Designing a nanobody against yeast YDL144C

The target is the uncharacterized protein YDL144C from Saccharomyces cerevisiae.

Target sequence: MSRILVIGAGGVGVITALSLWLKKESDVSLVVRSDYDRVLKHGYTIESCDYGRLEGWRPHHIYSSVEDAASAADNQGYNYIVVTTKNIIDGPVNSRVSNIIRPVLEKNKELHGPQLTTHILLVQNGIDIEKEIWAEFPREQYRYTVLSGIQLIGSTKIGSGHISQVGQDHLSCGAFDPQDAAAIQAANDFVRMYSNEGQNFVEFDPRVRYSRWKKLLYNAAINTSTALVGLDVPRCLEFGVNKKSTEIEVFHPAMREIIAIAASEGIIIEEEFITMFTEITRKKVFKPSMCVDCEKGQLMELEVILGNPIRIAKRNGVATPTLSILYNLLVLVQAKLKERKGLLKFDEKTATLVDE

Starting nanobody, numbered sequentially along the chain: EVQLVESGGGLVKPGGSLRLSCAASGFTFSSYAAAWFRQAPGKEREFVSAINSGGRTVYADSVKGRFTISRDNAKNSLYLQMNSLRAEDTAVYYCAAKYSPTYHWGQYDYWGQGTLVTVSS

Folding the sequences together gives this model.
Amino acid sequence: MSRILVIGAGGVGVITALSLWLKKESDVSLVVRSDYDRVLKHGYTIESCDYGRLEGWRPHHIYSSVEDAASAADNQGYNYIVVTTKNIIDGPVNSRVSNIIRPVLEKNKELHGPQLTTHILLVQNGIDIEKEIWAEFPREQYRYTVLSGIQLIGSTKIGSGHISQVGQDHLSCGAFDPQDAAAIQAANDFVRMYSNEGQNFVEFDPRVRYSRWKKLLYNAAINTSTALVGLDVPRCLEFGVNKKSTEIEVFHPAMREIIAIAASEGIIIEEEFITMFTEITRKKVFKPSMCVDCEKGQLMELEVILGNPIRIAKRNGVATPTLSILYNLLVLVQAKLKERKGLLKFDEKTATLVDE
Amino acid sequence: EVQLVESGGGLVKPGGSLRLSCAASGFTFSSYAAAWFRQAPGKEREFVSAINSGGRTVYADSVKGRFTISRDNAKNSLYLQMNSLRAEDTAVYYCAAKYSPTYHWGQYDYWGQGTLVTVSS
């Protein structure tokens, strides 16, 4: 029986833990930060289009921190670490994925040495998100694999201990290193443990890098544009000059730049996806996740969605005029959010940034 | 044993045309994505164009409309037709290939030695 630690108790993390728990093939632990006392006493209320209504639900274990999960007296080592938090690499240092997972990785190593391979599943947006893990945990010292989870789900925390899921859970899971047989096996095992007999849709992804670059067409062009202007997708399209300038002058050029960057890395994404991604939310009055995060005053996943592709483009000699404008304007929006959170200070008397 | 060998480079006047070829050997070329990169003296390597195993193409903006990438899997060959050449196109041109089905780590697997294209009056 696999021991699974889910990190992040937002809408995605709680539904992830629930799906694994319902399968009855895993020992499921969840890190619940701000809601810990509420969930400990009363459990979760879950309203799920996939799983129905649950009252008082808890996974097998809950913890108030990753450190507590690692230090638990009955901890026998986690086989999987599932990270569902936002990846804000320009945010506070303790929010970096490597720092979040380190206590568990160290405890697994202490308990089992080389006998336990730790499978780290990143259910986060963006590209090159695995590179921090490889850089911070030398394989001479740690036994682990890095897996990719691309999850399309409409699940939201609507109150303390209260989760609403309105869209069916679709998870694609695969290995970042397609030549790592242990990672491939672990991804296939996770697909089996997560699948709930037609209640959700779960598949093995043999082409993780292709899938992430493809999803980036939407994230880098549409998530970013909507976040910048605070509008849903239909409004962005209808408010454009002649109802066309947004897609023709912003969305499509940004997507073509992503396609060129991916191609410079040897990943060929079909141009038909430009039309597909432009159209899938044209008639859906909703705001993509980055726009929602910005409106809630939360930091955006800016670096993994725009910063990383632009850095690749510079290395490979790919021009990114549209992406660069979007990125530099969103850097200002991110700075505004950081200032409001007290993470950045501007001295109005000198008109300069205060040294951190 | 694996080789990518470029040919067809040379001196050409602005506005002229040139056709580059890349002969692949030692692997199953038809299963690979292929690309052209270029590097001018003292500058960083620059992406030019790519074509996947199914024939879908991508071009850098600087060459779109002027350059055409193509492949002949029966001859294990990659081509770059370069029209309306400019002084800025002067570079060593490299052929590269990447195994398409797995989308292995971020870089092309095999590279040629390059062929020089000089665009000058």

All structures and effects on binding here are a prediction model's presumably sensible guesses, not measurements.

Mutant 1. Problem: The starting nanobody has no reliable placement on the target, so its contacts are unknown. What does T102M/Q107R/Y108W in CDR3 do? Solution: The prediction is just as poor as before. The placement stays uncertain, leaving no contacts to interpret, and the starting design remains the running best.

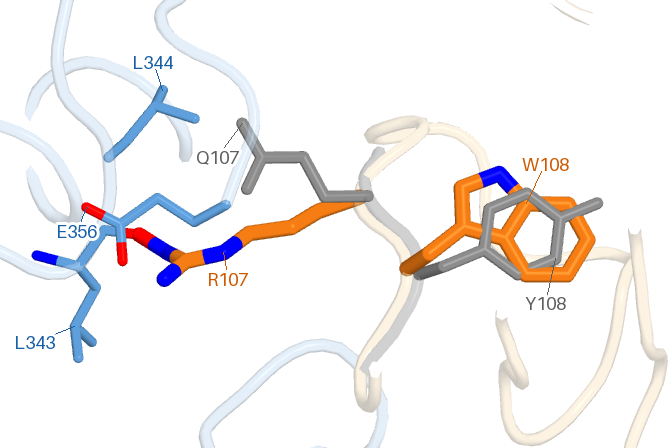
Q107R and Y108W near target L343, L344 and E356, with the old binder overlaid on the new pose, old side chains in gray, new ones in orange and target residues in blue. Only one of the repeated predictions is pictured each time, with dashes for its possible hydrogen bonds; the text counts only contacts that most of the models share.

Mutant 2. Problem: Again the old residues have no known contacts. How does N52S/S100P/P101K/H104D, spanning CDR2 and CDR3, fare? Solution: It comes out ahead in the prediction and becomes the running best. The nanobody now has a defined site. Its D104 forms a salt bridge and a backbone hydrogen bond with target R209, S52 rests against target I268, and K101 grazes target P178. Binder P100 makes no lasting contact, though proline may stiffen the loop. No single replacement can be credited.

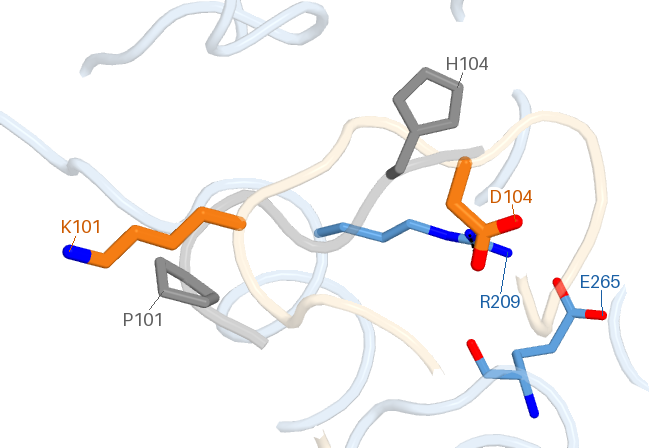
H104D and P101K with target R209 and E265, the old binder overlaid on the new pose.

Mutant 3. Problem: Binder D104 pairs with target R209, and Q107 lies against target N316. What follows from D104N/Q107E? Solution: Predicted affinity is higher, and both replacements are kept. Binder N104 has no consistent partner, and E107 only brushes target E265. The contacts do not explain the gain, but the salt bridge appears dispensable.

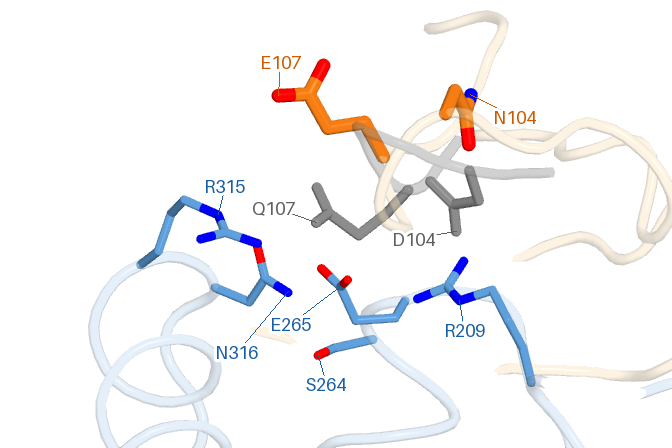
Q107E and D104N with target R209, E265, R315 and N316.

Mutant 4. Problem: Binder K101 lightly touches target P178 and Q179, while E107 brushes target E265. What is expected of K101Y/E107Q? Solution: The pair is predicted to weaken binding and is dropped. Binder Y101 leans on target R207, and Q107 skims target R315 and N316. Meanwhile, binder Y103 loses its packing with target W134, so a disturbed CDR3 loop may cost more than the new contacts return.

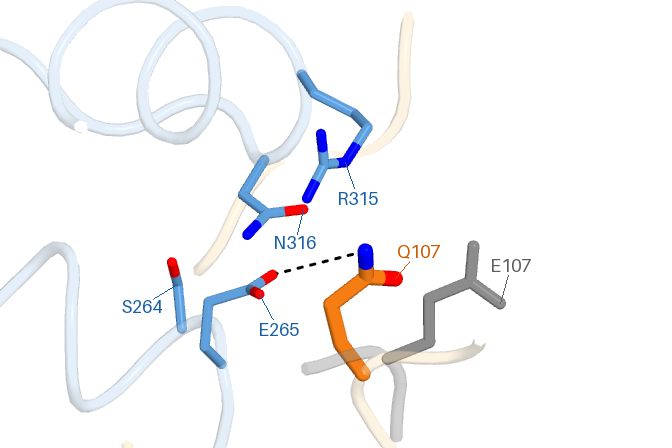
E107Q with target S264, E265, R315 and N316.

Mutant 5. Problem: Binder I51 in CDR2 just reaches target I268. Binder Y103 hydrogen-bonds to target E130 and nestles among it, W134, F176, D177, P178 and R209. How does I51Y/Y103W compare? Solution: It falls far behind in the prediction, and the running best stands. The nanobody no longer has a dependable placement. Either larger side chain may fail to fit, and their effects cannot be separated.

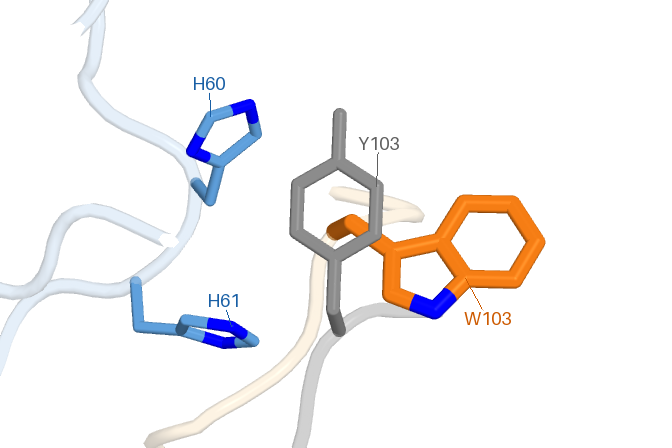
Y103W with target H60 and H61, the old binder overlaid on the new pose.

Mutant 6. Problem: Binder S31, Y99 and N104 have no stable partners. Binder Y108 hydrogen-bonds to the backbone of target A263 and lies over target E265 and G266. What does S31D/Y99T/N104K/Y108W do? Solution: Predicted affinity is much higher, making this the running best. Binder W108 covers target S264, E265 and G266 and hydrogen-bonds to the S264 backbone. Binder K104 grazes target R209, while D31 and T99 remain unengaged. New hydrogen bonds link binder K98 and G106 to target E265, and binder W105 to target E130, although K98 leaves target G266. The broader indole plausibly seats the loop better at this helix end, but it is not tested alone.

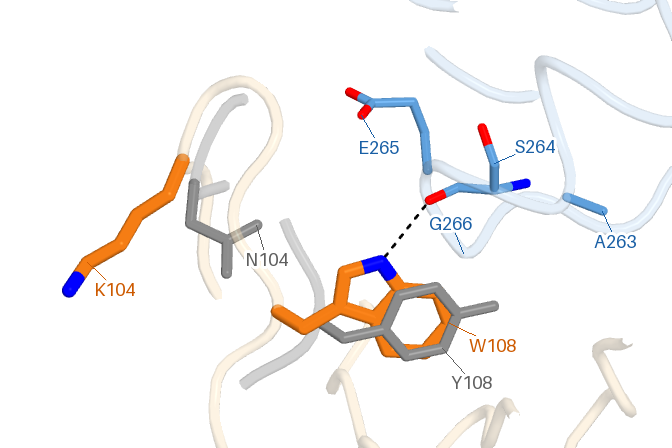
Y108W and N104K with target A263, S264, E265 and G266.

Mutant 7. Problem: Binder A33 in CDR1 scarcely reaches target G266, and E107 now has no regular partner. What is the effect of A33V/E107Q? Solution: The pair is expected to enhance affinity and is carried forward. Binder V33 fits against target G266 and I268, while Q107 stays unengaged. Valine's extra methyl groups probably fill a small nonpolar gap, though removing a negative charge may also contribute.

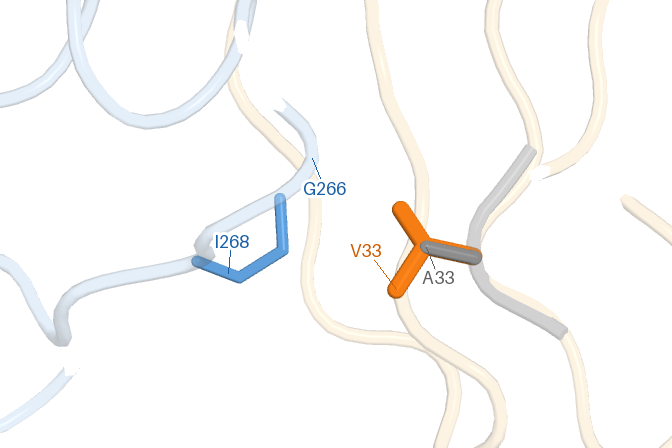
A33V with target G266 and I268.

Mutant 8. Problem: Binder V33 meets target G266 and I268, and R56 lies along target E270 and forms a salt bridge with target E272. Binder K104 grazes target R209, and W108 covers target S264 to G266. How does V33L/R56Y/K104E/W108T fare? Solution: It is predicted to be very damaging and is discarded. Binder L33 keeps the same partners. Binder Y56 contacts target I268, E270 and E271 and hydrogen-bonds to the E271 backbone, but the salt bridge is gone. Binder E104 sits near the similarly charged target D177, T108 loses hold, and K98 loses its bond to target E265. Poorer charge matching and the missing indole are both likely costs.

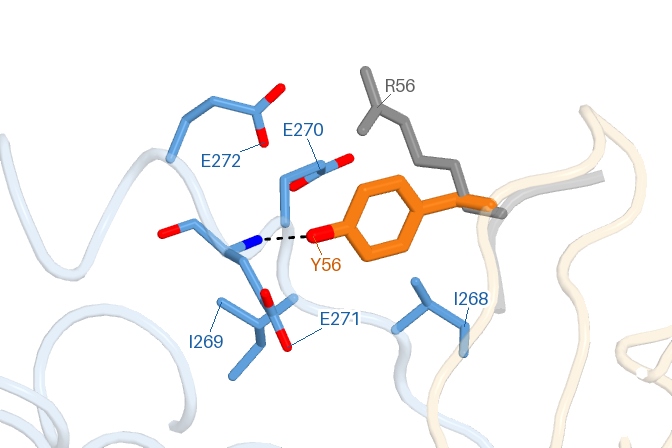
R56Y with target I268, E270, E271 and E272.

Mutant 9. Problem: With binder V33 still against target G266 and I268, and K104 at the edge of target R209, what does V33A/K104L do? Solution: Predicted affinity is much lower, so neither replacement stays. Binder A33 retains only a glancing contact with target G266, and L104 skims target R209. Binder K98 loses its bond to target E265, and T102 parts from target Q179. This fits valine filling a gap, but losing a positive charge near an acidic surface may matter too.

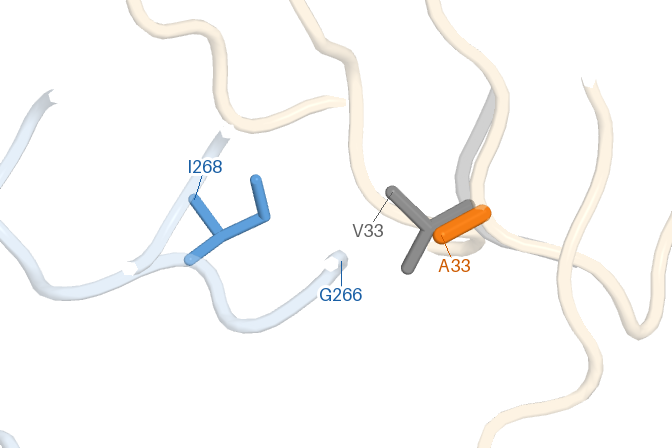
V33A with target G266 and I268.

Mutant 10. Problem: Binder V33 contacts target G266 and I268, R56 engages target E270 and E272, and V58 sits among target I259, A263 and I268. Binder W105 hydrogen-bonds to target E130 and rests on target K131 and W134. What follows from V33N/R56W/V58I/W105L? Solution: The set is expected to reduce affinity sharply, leaving the running best unchanged. Binder N33 hydrogen-bonds to the backbone of target G266, and I58 trades target I268 for A260 and E271. Binder W56 keeps only target E270, and L105 only target W134. Binder Y103 swaps its hydrogen bond to target E130 for one to the G266 backbone. Losing the salt bridge and the bonds to E130 may outweigh the additions, though the cause is not isolated.

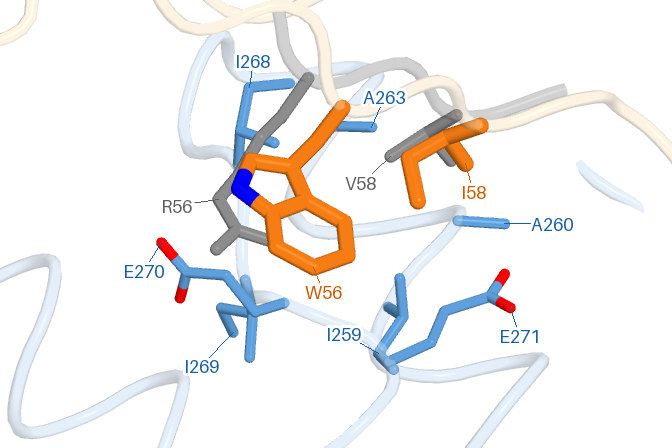
V58I and R56W with target I259, A260, A263, I268, E270 and E271.

Mutant 11. Problem: Binder A60, in the framework, and T99 make no persistent contact. Binder K98 hydrogen-bonds to the backbone of target E265, close to the positive target R209, and G106 bonds to E265 through its own backbone. How does A60V/K98R/T99N/G106H compare? Solution: It comes out slightly ahead in the prediction and becomes the running best. Binder H106 hydrogen-bonds to target D128 and E265 and presses against target E265, I312 and R315. Binder Y103 gains a hydrogen bond to target W134. Binder R98 behaves like the lysine, while V60 and N99 stay unengaged. Histidine, offering both a flat ring and polar nitrogens, is the likeliest contributor, though unproven.

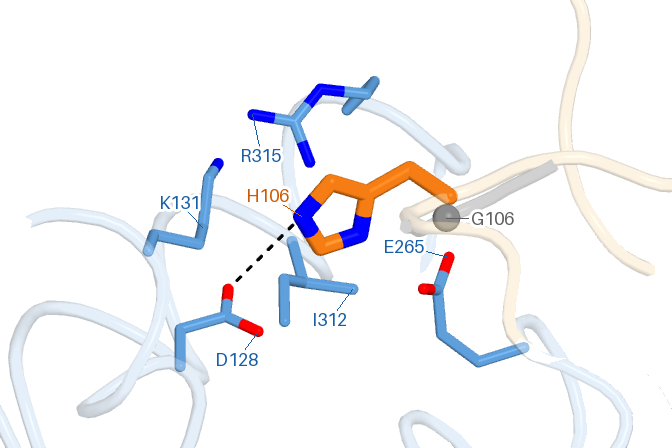
G106H with target D128, K131, E265, I312 and R315.

Mutant 12. Problem: Binder V58 occupies the nonpolar patch of target I259, A263 and I268. What does V58F alone do? Solution: It is predicted to weaken binding, so valine stays. Binder F58 contacts target I259, A260 and A263 but not I268. Binder V33 and S52 also lose target I268, although R56 picks it up. The ring seems too bulky, prying its neighbors away from that isoleucine.

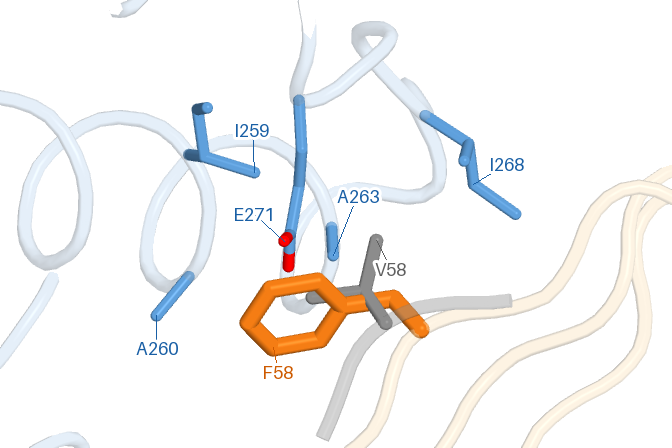
V58F with target I259, A260, A263, I268 and E271.

Mutant 13. Problem: Binder Y103 hydrogen-bonds to target E130 and W134 and also contacts target F176, D177, P178 and R209. What is expected of Y103V? Solution: Predicted affinity is slightly lower, and tyrosine is retained. Binder V103 reaches only target D177 and P178, and K104 loses a backbone hydrogen bond to target R209. However, binder P100 gains packing and a backbone hydrogen bond with target R207, which may explain why shedding so much contact costs so little.

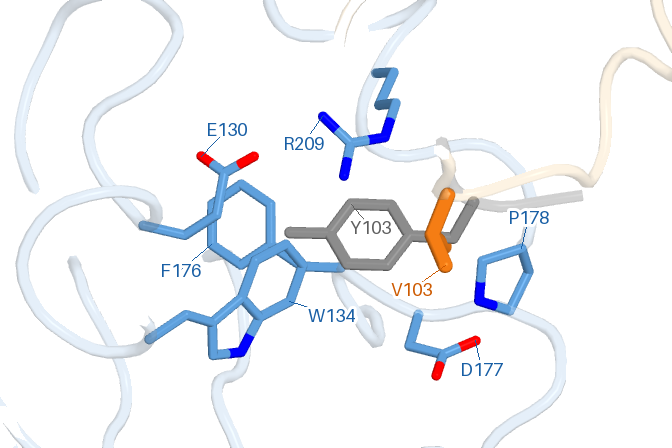
Y103V with target E130, W134, F176, D177, P178 and R209.

Mutant 14. Problem: Binder R98 bonds to the backbone of target E265 near target R209, and W105 lies across target E130, K131 and W134. How does R98K/W105Y fare? Solution: The pair is predicted to be tolerated, with no clear gain, and the running best stands. Binder K98 keeps the backbone bond. Binder Y105 hydrogen-bonds to target D128 and touches target K131, W134 and R209. Binder Y103 exchanges its bonds to target E130 and W134 for one to R209, so gains and losses appear to cancel.

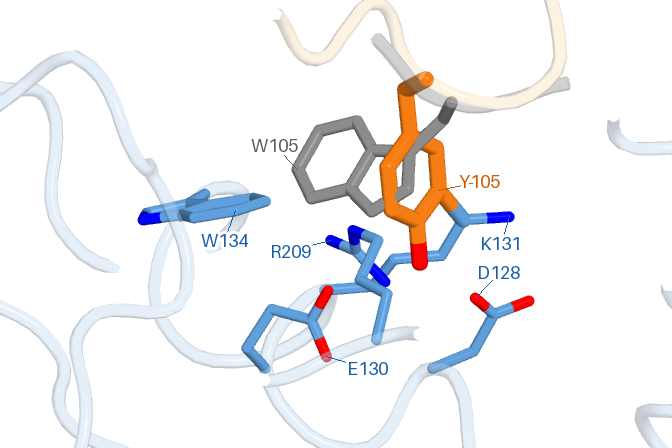
W105Y with target D128, E130, K131, W134 and R209.

Mutant 15. Problem: Starting from those same contacts of binder R98 and W105, what does R98K/W105F do? Solution: Predicted affinity is essentially unchanged, and the pair is not adopted. Binder F105 still spans target E130, K131 and W134, and K98 mirrors the arginine, although K104 loses its backbone bond to target R209. A plain aromatic ring seems sufficient at position 105.

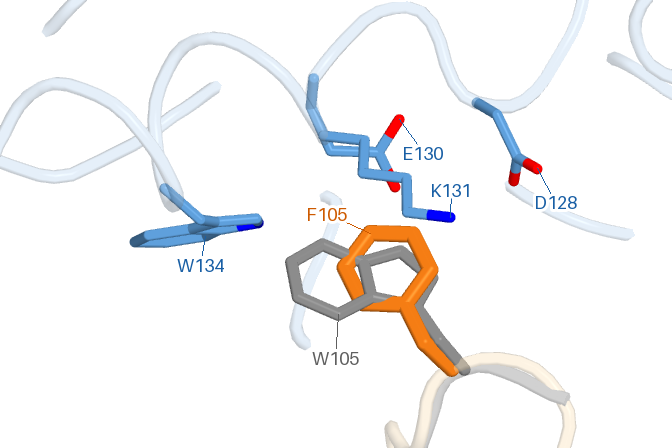
W105F with target D128, E130, K131 and W134.

The overall best is mutant 11, which has a confidently modelled interface and comes out far ahead of the start in the prediction. It carries S31D/A33V/N52S/A60V/K98R/Y99N/S100P/P101K/H104K/G106H/Y108W.

Final sequence: EVQLVESGGGLVKPGGSLRLSCAASGFTFSDYVAAWFRQAPGKEREFVSAISSGGRTVYVDSVKGRFTISRDNAKNSLYLQMNSLRAEDTAVYYCAARNPKTYKWHQWDYWGQGTLVTVSS

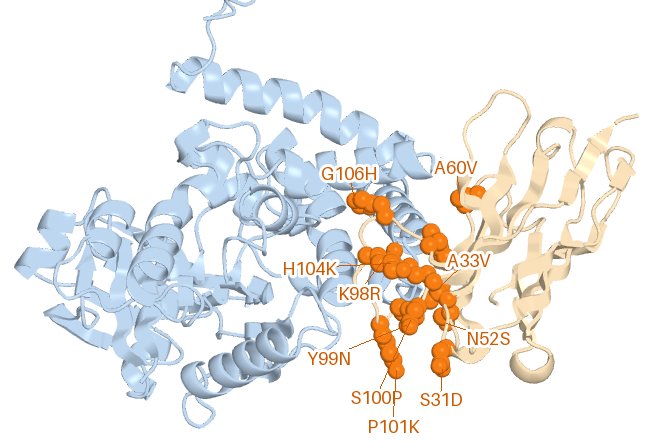
The final complex, with the target in pale blue, the binder in pale orange and side chains that differ from the start as orange spheres.

Against this target, the predictions favor compact nonpolar side chains around target I268, with valine at binder positions 33 and 58. In CDR3 they favor rings: tryptophan at 108 over target S264 to G266, tyrosine at 103 (by a small margin over valine) beside target E130 and W134, and tryptophan, tyrosine or phenylalanine at 105. Histidine at 106 may add a little by bridging target D128 and E265. The favored designs also bring positive residues to this largely acidic site: arginine at 56 for target E272, lysine at 104, and lysine or arginine at 98. The framework contributes too, with binder F47 against target A263, S264 and V318, and binder K64 paired with target E271, though neither is varied.

The predictions disfavor phenylalanine at binder position 58. Less certainly, because these replacements come in groups, they argue against shrinking 33 or 108, removing the positive charge at 56 or 104, placing leucine at 105, and enlarging 51 and 103 together.